# Molecular recognition of YkqA by a minibinder

The starting design was a 64-residue minibinder with three helices and a C-terminal tail, modelled against the gamma-glutamylcyclotransferase YkqA from Pseudomonadota.

Target sequence: MTADDLLHGEHFTYFAYGSCMNLASLSASLRCDAAPYFEGAARLDGYRLAFNYASLNEPVCCANIEPAAGAIVEGALYRLPMRMLDALERREGVHLGRYVRCAVEVRGTGRLRMHALTYRGAVTLDCEAAPSARYRDLLVRGLADAGVSAAYRDRTVAYMAGLRDRPPEMQ

Starting binder sequence: MTKLQREILEKAIKHAERLAELYEKHGIDKEPVQEFFARILVASLRGDEDELAIALEYLNDDPA

Predicted structure:
Amino acid sequence: MTADDLLHGEHFTYFAYGSCMNLASLSASLRCDAAPYFEGAARLDGYRLAFNYASLNEPVCCANIEPAAGAIVEGALYRLPMRMLDALERREGVHLGRYVRCAVEVRGTGRLRMHALTYRGAVTLDCEAAPSARYRDLLVRGLADAGVSAAYRDRTVAYMAGLRDRPPEMQ
Amino acid sequence: MTKLQREILEKAIKHAERLAELYEKHGIDKEPVQEFFARILVASLRGDEDELAIALEYLNDDPA
């Protein structure tokens, strides 16, 4: 299944794992309250959360996901109307080649498996670095908004705290 | 051009230049960035405020 296959109906299913889990932040980008479209927490197996996408503004990183056997990512699942796709993809920088569409299989509420659109960084750094305080705060609030497990939240917060402040490739 | 429009244009151009440099370093096709830059320039020449605001949204630094 390709990501384009997910974009043929009146709605599409979107899995967010970074700042887009933050309901207020996503709503601002969509210029519409996203809460009615939130479907709950979801789990993506076989990927890990990484901070290896270079920020445009600062020597820091934004969130990304990478294939990783045995790892998991938890995040927010939304069922968005197709009219919101352009605004979402402007935030993701799709037309600039920043993040690219990716089709994944997630487990939602009640262990229901479904295909979802997500986004992965197209050009990534070899090493990871901490996000900015602003991006981290968006993500931490987003973990709460998404309703991820306490274990995942705690692990993610600890992971970010252990990252270096500056990517070596940007030094 | 208003002060706000100039600030939007300058930010968009700066980000496009940074992306093109990054893609060139990594041997990645920079055509999407070049097209974006051309779009910014055309919008600027036409005084198209709505198109400039849309172009700037692509450079929001809160992805994923």
């Amino acid at each position: 299944m390709t990501a384009d296959d997910l974009l043929h109906g009146e709605h599409f299913t979107y899995f967010a794992y970074g700042s887009c889990m933050n309901l207020a932040s996503l709503s601002a980008s969509l210029r519409c309250d996203a809460a009615p479209y939130f479907e709950g927490a979801a789990r993506l197996d076989g990927y890990r959360l990484a901070f290896n996408y270079a920020s445009l503004n600062e020597p820091v990183c934004c969130a990304n996901i990478e294939p990783a056997a045995g790892a998991i990512v938890e995040g927010a699942l939304y069922r968005l109307p197709m009219r919101m796709l352009d605004a979402l993809e402007r935030r993701e920088g799709v037309h600039l080649g920043r993040y690219v569409r990716c089709a994944v299989e997630v487990r939602g509420t009640g262990r229901l498996r479904m295909h979802a659109l997500t986004y992965r960084g197209a050009v990534t750094l070899d090493c990871e670095a901490a996000p900015s305080a602003r991006y981290r705060d968006l993500l931490v609030r987003g973990l709460a908004d998404a309703g991820v497990s306490a274990a995942y939240r705690d692990r993610t917060v600890a992971y970010m705290a252990g990252l270096r402040d500056r990517p070596p490739e940007m030094q | 051009m208003t002060k706000l429009q100039r600030e939007i244009l300058e930010k968009a151009i700066k980000h496009a230049e940074r992306l093109a440099e990054l893609y060139e370093k990594h041997g990645i096709d920079k055509e999407p960035v070049q097209e974006f830059f051309a779009r910014i320039l055309v919008a600027s020449l036409r005084g198209d405020e709505d198109e400039l605001a849309i172009a700037l949204e692509y450079l929001n630094d809160d992805p994923a």

The binder's first helix lay along target loops bearing L56, N57 and V123, with binder Y23 hydrogen-bonded to the backbone of target L96, G97 and R98. The second helix rested on target L96. From the third, E57 formed salt bridges with target R31 and R90, while Y58 leaned against target R90, H95 and L96. The tail, N60 to A64, ended among target Y17, G18, E92 and Y99.

All structures and binding outcomes described here were computed, and none was measured. Each variant was made from, and compared with, the best design up to that point, called the template. Substitutions always refer to the binder.

## 1. R18E/D62Y

With R18E/D62Y, the design was predicted to be a far poorer binder than the template. Binder R18 had hydrogen-bonded to the backbone of target L56, and binder D62 had formed a salt bridge with target R134. The variant could not be placed reliably on the target. Tyrosine cannot supply aspartate's charge, but the reversal of charge at position 18 may have mattered as well.

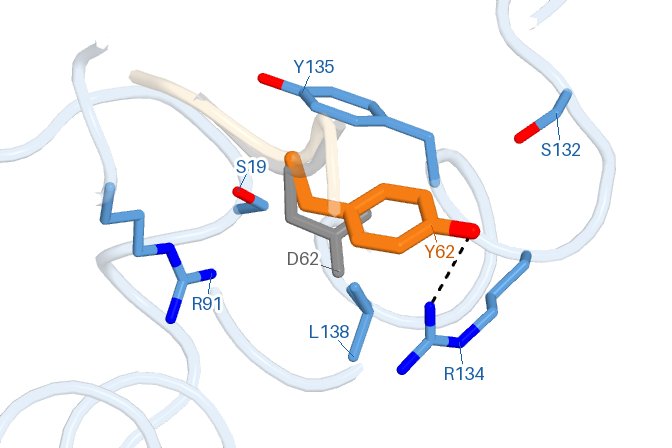
D62Y, with the old side chain in gray, the new one in orange, and target residues including S19, R91, R134 and L138 in blue. Here and below, any dashes link polar atoms that lie close in one sampled model; only those that persist from model to model count as bonds in the text.

## 2. H26L

With H26L, modelled binding to the target got worse. Leucine lay against target V123, as histidine had. Elsewhere, binder Y23 lost its hydrogen bond to the backbone of target R98, while the backbone of binder L59 gained one to target N57. The cost may therefore have come from a shift in how the first helix sat.

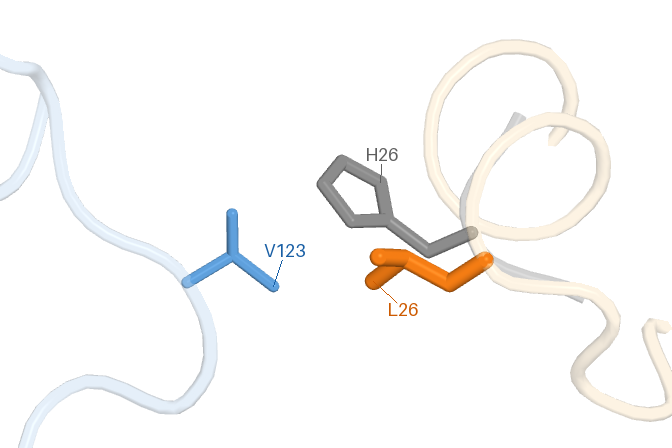
H26L beside target V123, with the old binder laid onto the new pose.

## 3. F36Q/Y58A

For the F36Q/Y58A variant, the predicted affinity declined. Glutamine at position 36 preserved the contact with target L96. Alanine at 58, however, only grazed target L96 and R98, whereas tyrosine had covered target R90, H95 and L96 and hydrogen-bonded to H95. Losing that broad aromatic surface was the more plausible cause, although this variant did not separate the substitutions.

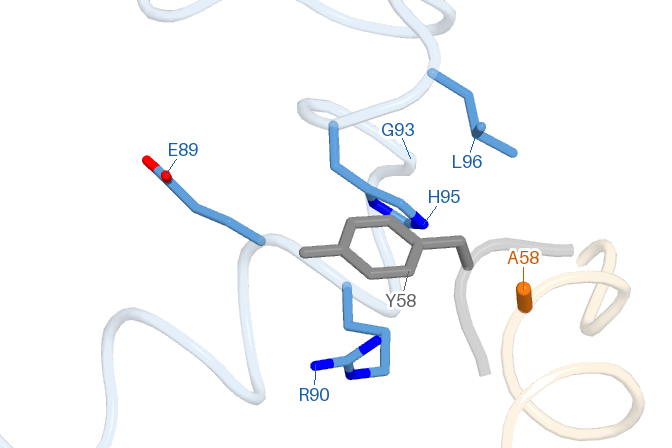
Y58A among target residues including R90, H95 and L96.

## 4. Y23E/E57V/D61N/A64G

The expected effect of Y23E/E57V/D61N/A64G was much weaker binding. No dependable bound arrangement emerged. In the template, Y23 had held the backbone of target L96 to R98, E57 and D61 had paired with target arginines, and A64 had nestled against target Y17, A63 and Y99. With a ring, acidic charges and a methyl group all removed together, no single loss could be blamed.

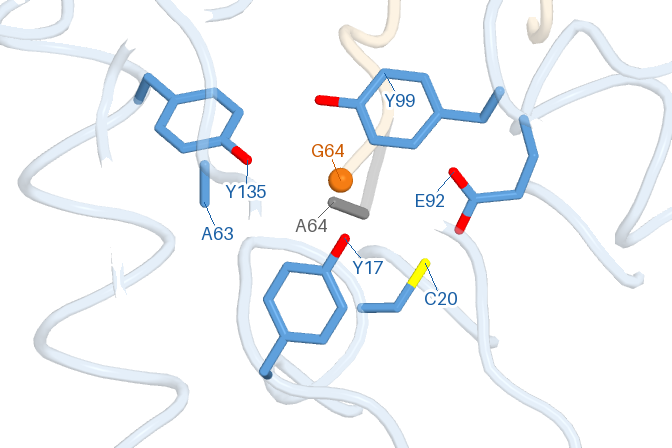
A64G surrounded by target residues including Y17, A63, E92 and Y99.

## 5. L22Q/I54L

L22Q/I54L amounted to a predicted gain for binding. Glutamine at 22 stayed against target V123, and leucine at 54 settled onto target R90, which isoleucine had scarcely reached. Leucine branches farther from the backbone and may have fitted the arginine's aliphatic stem better, though either substitution could have been responsible. Both were carried forward in the new template.

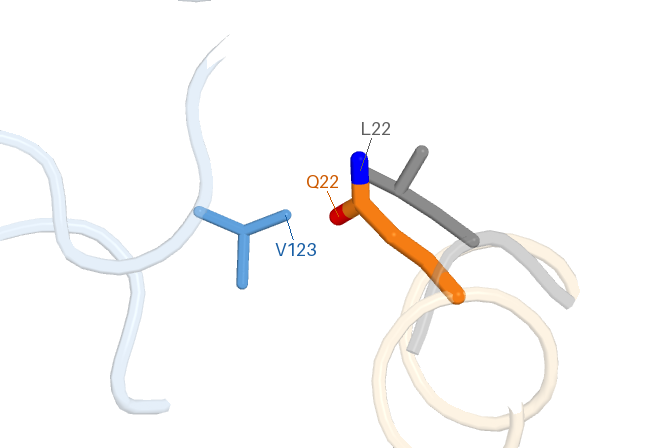
L22Q next to target V123.

## 6. Y23V

Y23V gave what was expected to be a much poorer binder than the template. Tyrosine had hydrogen-bonded to the backbone of target L96, G97 and R98 and rested on target V123, whereas valine made no lasting contact. Binder N60 also lost its hold on target R91 and R98. Valine probably lacked both the reach and the polar tip that this stretch of backbone calls for.

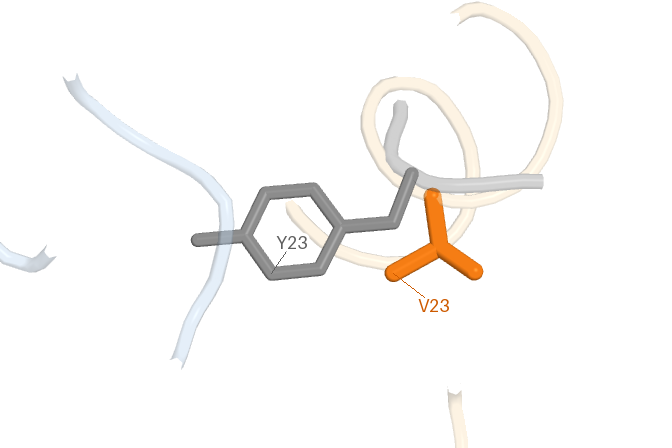
Y23V, with the old binder laid onto the new pose and no target residue near enough to draw.

## 7. H26W/N60V/P63F/A64K

In the case of H26W/N60V/P63F/A64K, computed binding got far worse. The variant had no trustworthy position on the target. Previously, binder N60 had hydrogen-bonded to the backbone of target R91, and the compact P63 and A64 had fitted against target Y99. Larger residues may have crowded the tail out, although tryptophan near target V123 or the loss of asparagine could also have contributed.

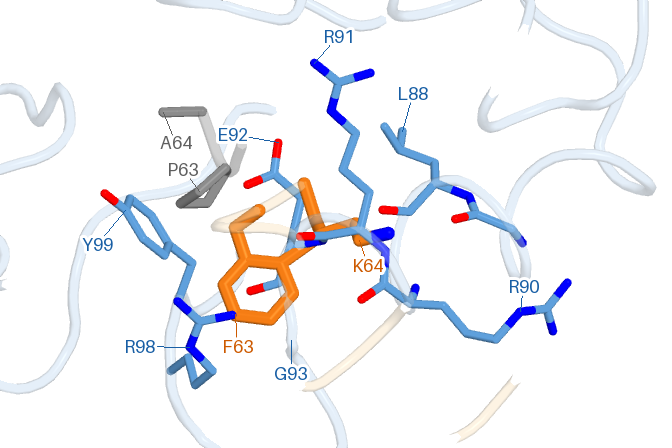
A64K and P63F near target residues including R90, R91, E92 and Y99, with the variant laid onto the earlier design's pose.

## 8. E57W/N60P

The modelled affinity of the E57W/N60P variant fell steeply. Its placement was too uncertain for new contacts to be read. Tryptophan could not reproduce the salt bridges from binder E57 to target R31 and R90. Proline lacked the amide that binder N60 had offered to target R91, and may also have constrained the tail where it left the helix.

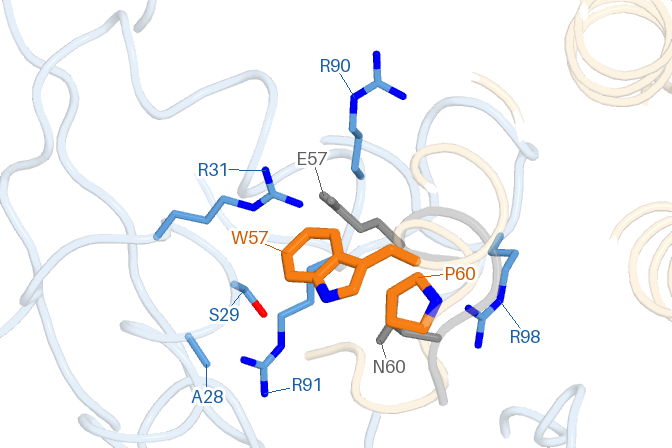
N60P and E57W with target residues including R31, R90, R91 and R98.

## 9. L19A/E57D

The predicted effect of L19A/E57D was to weaken binding greatly. Alanine gave up leucine's packing against target L56 and R98. Aspartate kept the salt bridge to target R31 but no longer engaged target R90, and binder Y23 lost its contacts with target G97, R98 and V123. Both substitutions shortened a side chain without altering its charge, which suggested that reach mattered at one or both sites.

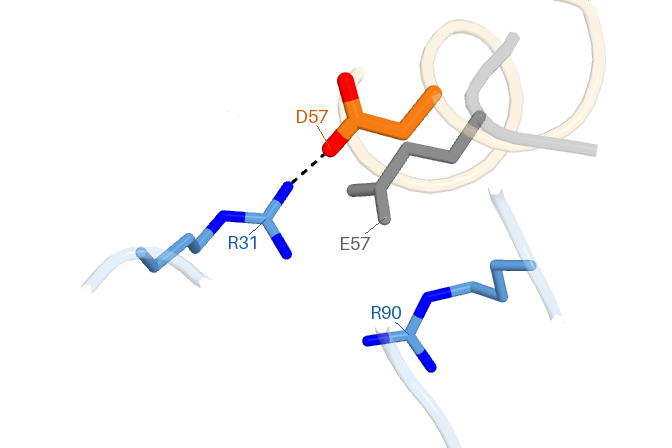
E57D facing target R31 and R90.

## 10. H15E

H15E counted as a loss for modelled binding. Glutamate still touched target L56 but did not keep histidine's hydrogen bond to target N57, and binder D61 also ceased to pack against that asparagine. A carboxylate ordinarily only accepts hydrogen bonds, so this position may prefer a neutral side chain that can donate one.

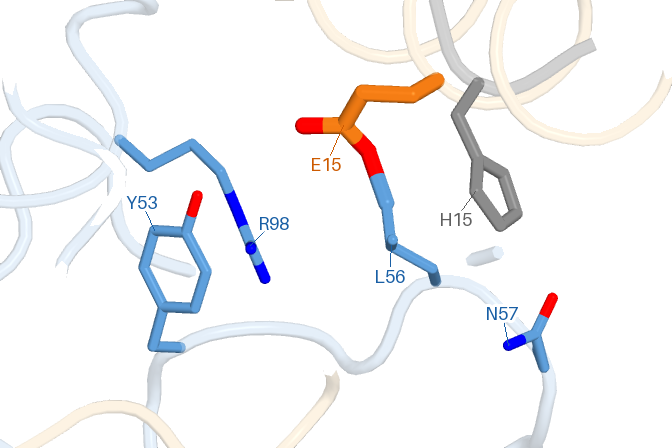
H15E near target Y53, L56, N57 and R98.

## 11. L19I/E57H

Carrying L19I/E57H, the binder was predicted to be far poorer than the template. No convincing complex was obtained. Histidine, mostly uncharged, would be a poor replacement for glutamate beside target R31 and R90, while β-branched isoleucine might not match leucine's fit against target L56 and R98. Their separate effects remained unknown.

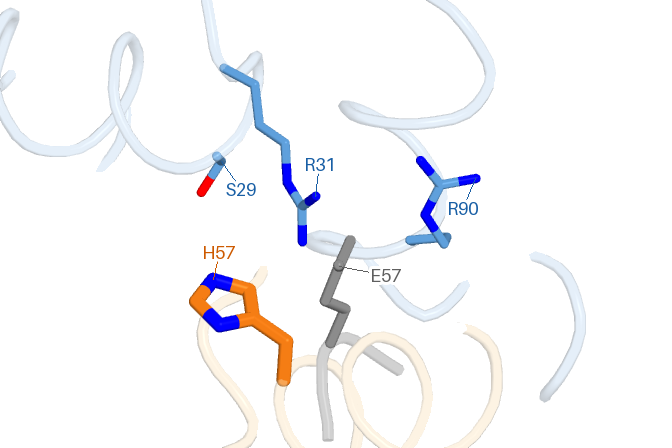
E57H near target S29, R31 and R90, with the variant laid onto the earlier design's pose.

## 12. K14R/H15Q/H26N/L54E

With K14R/H15Q/H26N/L54E, predicted binding to the target got better. Glutamate at 54 kept the packing against target R90 and added a salt bridge to it. Glutamine at 15, a neutral donor, preserved the hydrogen bond to target N57, and asparagine at 26 remained on target V123. Position 14 had no persistent contact before or after. Binder Y58 and L59 gained packing against target G93 and L96, respectively.

The new charge pair was an attractive explanation, but it was not tested alone. All four substitutions passed into the template.

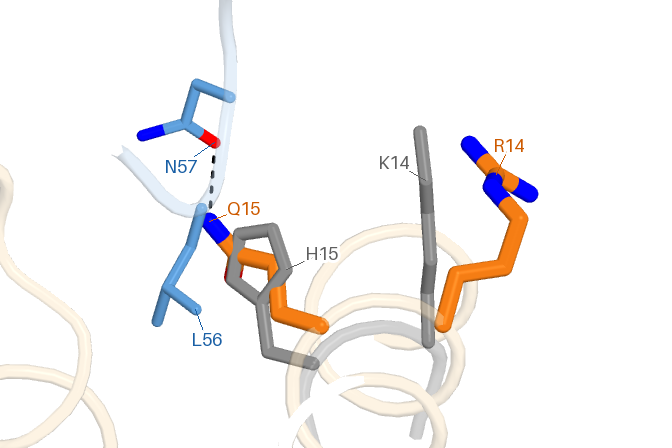
H15Q and K14R, shown with target L56 and N57.

## 13. R18Y/L19I/E57Q/D62I

For R18Y/L19I/E57Q/D62I, the computed affinity dropped sharply. The variant's binding mode was unresolved. E57Q and D62I removed the charges that had paired with target R31, R90 and R134, while the other substitutions altered the face presented to target L56. A poorer match to the target's positive charge was plausible, but could not be distinguished from disturbed packing.

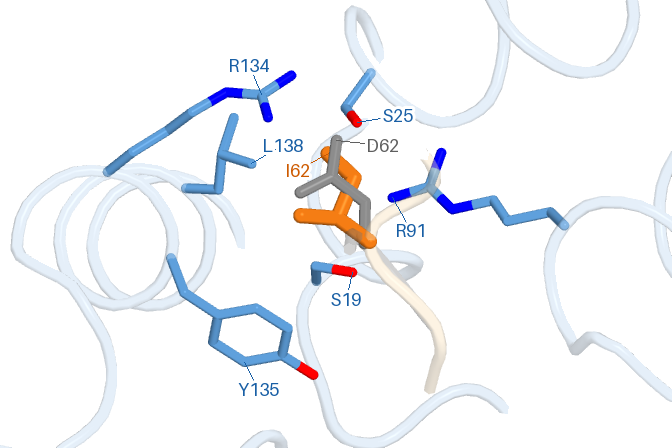
D62I among target residues including S19, R91, R134 and L138.

## 14. Y23K

Y23K was expected to make binding weaker. Lysine formed no stable contact in place of tyrosine's hydrogen bonds to the target backbone. Binder L19, E54 and Y58 lost packing against target L56, R90 and G93, respectively, although binder K11 gained some against target N57. Length and a donor group were apparently insufficient without a rigid ring to position them.

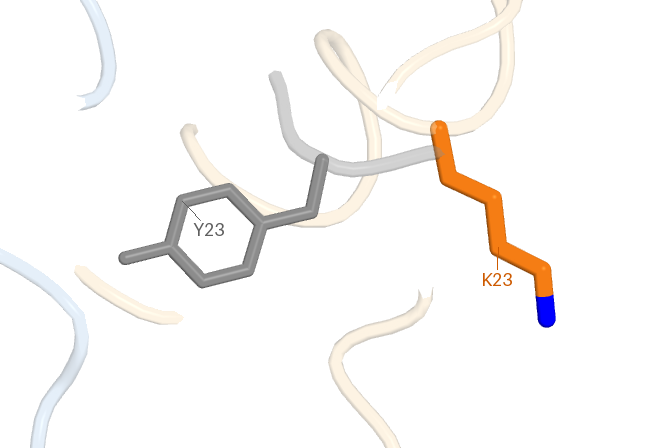
Y23K, with the old binder superimposed on the new pose and no target residue close enough to appear.

## 15. K11I/L19M/F36Y/E57N

K11I/L19M/F36Y/E57N represented a large predicted loss for binding. Positions 11, 19 and 36 kept their partners, with methionine lying against target L56, L96 and R98. Asparagine at 57, however, lost the salt bridges and merely brushed target A28 and S29. Binder Y23 also let go of target G97, R98 and V123. New hydrogen bonds from the binder backbone to target N57 seemingly did not compensate.

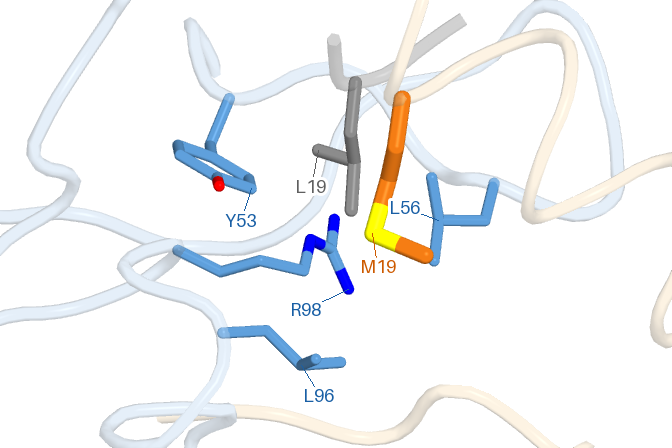
L19M beside target Y53, L56, L96 and R98.

## 16. K11N/L59V/N60W/A64M

K11N/L59V/N60W/A64M was modelled as a much poorer binder than the template. Position 11 remained marginal. Valine at 59 drew back from target L56 and L96, and tryptophan at 60 lost the hydrogen bonds to target R91 and R98. Methionine at 64 still packed against target Y17 and Y99, but its backbone bonded to target S19 and Y135 instead of G18 and E92. Binder R39 also came near the like charge of target R90. Added bulk may have shifted the tail.

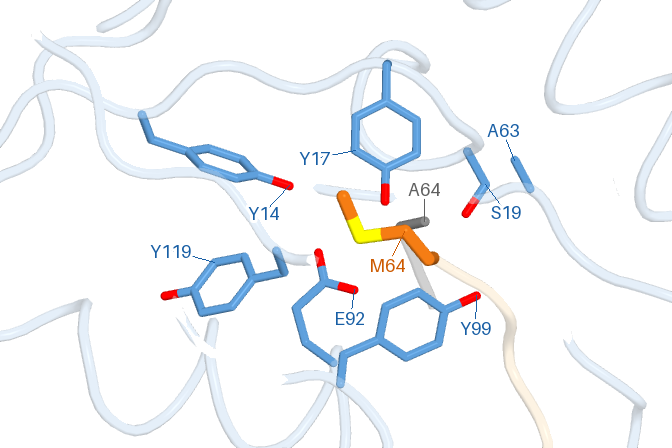
A64M among target residues including Y17, S19, E92, Y99 and Y119.

## 17. F36Q

With F36Q alone, computed binding got better, and the variant became the template. Glutamine rested on target L96 as phenylalanine had. Binder R18 gained packing against target L56 but approached the like charge of target R166, while binder E57, Y58 and L59 each lost some packing. These contacts did not explain the improvement. The result did point toward Y58A as the liability in variant 3, although the template had since changed.

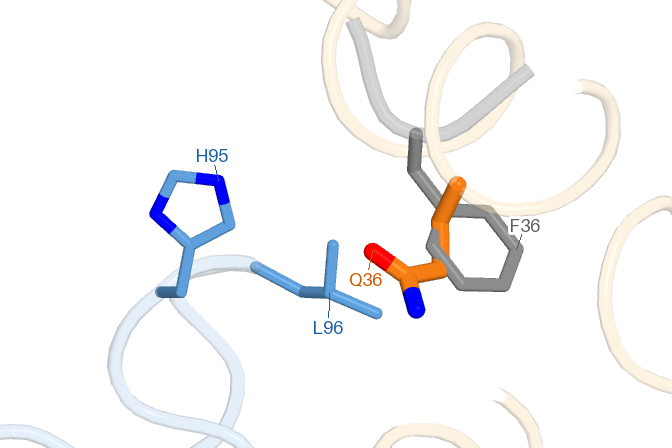
F36Q beside target H95 and L96.

## 18. A64L

For the A64L variant, the predicted affinity declined severely. No reliable pose was found. Alanine had fitted against target Y17, A63 and Y99 while its backbone hydrogen-bonded to target G18 and E92. Leucine was probably too large to preserve that arrangement, in keeping with the altered backbone bonding seen with methionine.

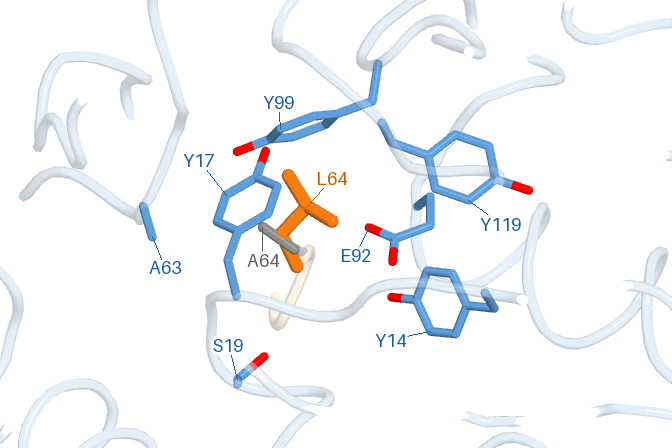
A64L surrounded by target residues including Y17, A63, E92 and Y99.

## The final design and what the target favored

The best design was variant 17, predicted to bind far better than the starting design and modelled with a confident interface. It carried K14R/H15Q/L22Q/H26N/F36Q/I54E, position 54 having passed through leucine.

Final binder sequence: MTKLQREILEKAIRQAERLAEQYEKNGIDKEPVQEQFARILVASLRGDEDELAEALEYLNDDPA

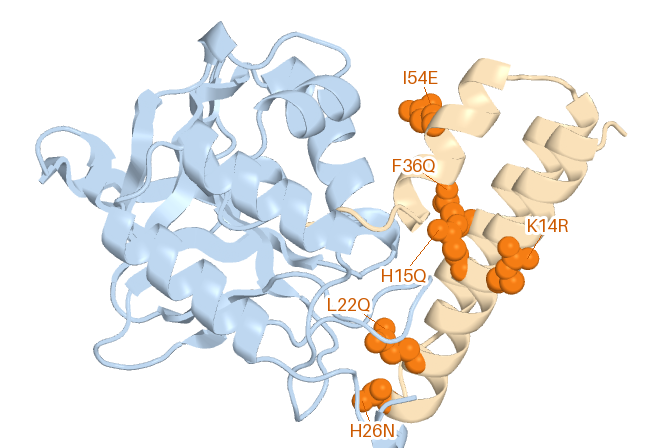
The final complex, with the target in pale blue, the binder in pale orange and the side chains that differ from the start as orange spheres.

The predictions most clearly favored tyrosine at binder position 23, to reach the backbone of target L96 to R98, and a small alanine at 64, to seat the tail beside target Y17 and Y99. At binder position 15 they favored histidine or glutamine as a partner for target N57. Single substitutions supported each of these preferences.

Evidence from combined substitutions was less direct. It favored acidic binder residues facing the target's arginines: E54 and E57 at target R90, with E57 also reaching target R31, and D62 at target R134. It also favored retaining binder L19 against target L56, binder Y58 against target H95 and L96, and binder N60 at the backbone of target R91. Every variant that replaced E57 fared far worse, but none changed it alone.

Binder positions 22, 26 and 36 accepted polar amides even though they touched the hydrophobic target residues V123 and L96. The predictions argued against leucine at 26, an acid at 15, replacing the tyrosines at 23 and 58, shortening or neutralizing E57, and adding bulk to the tail.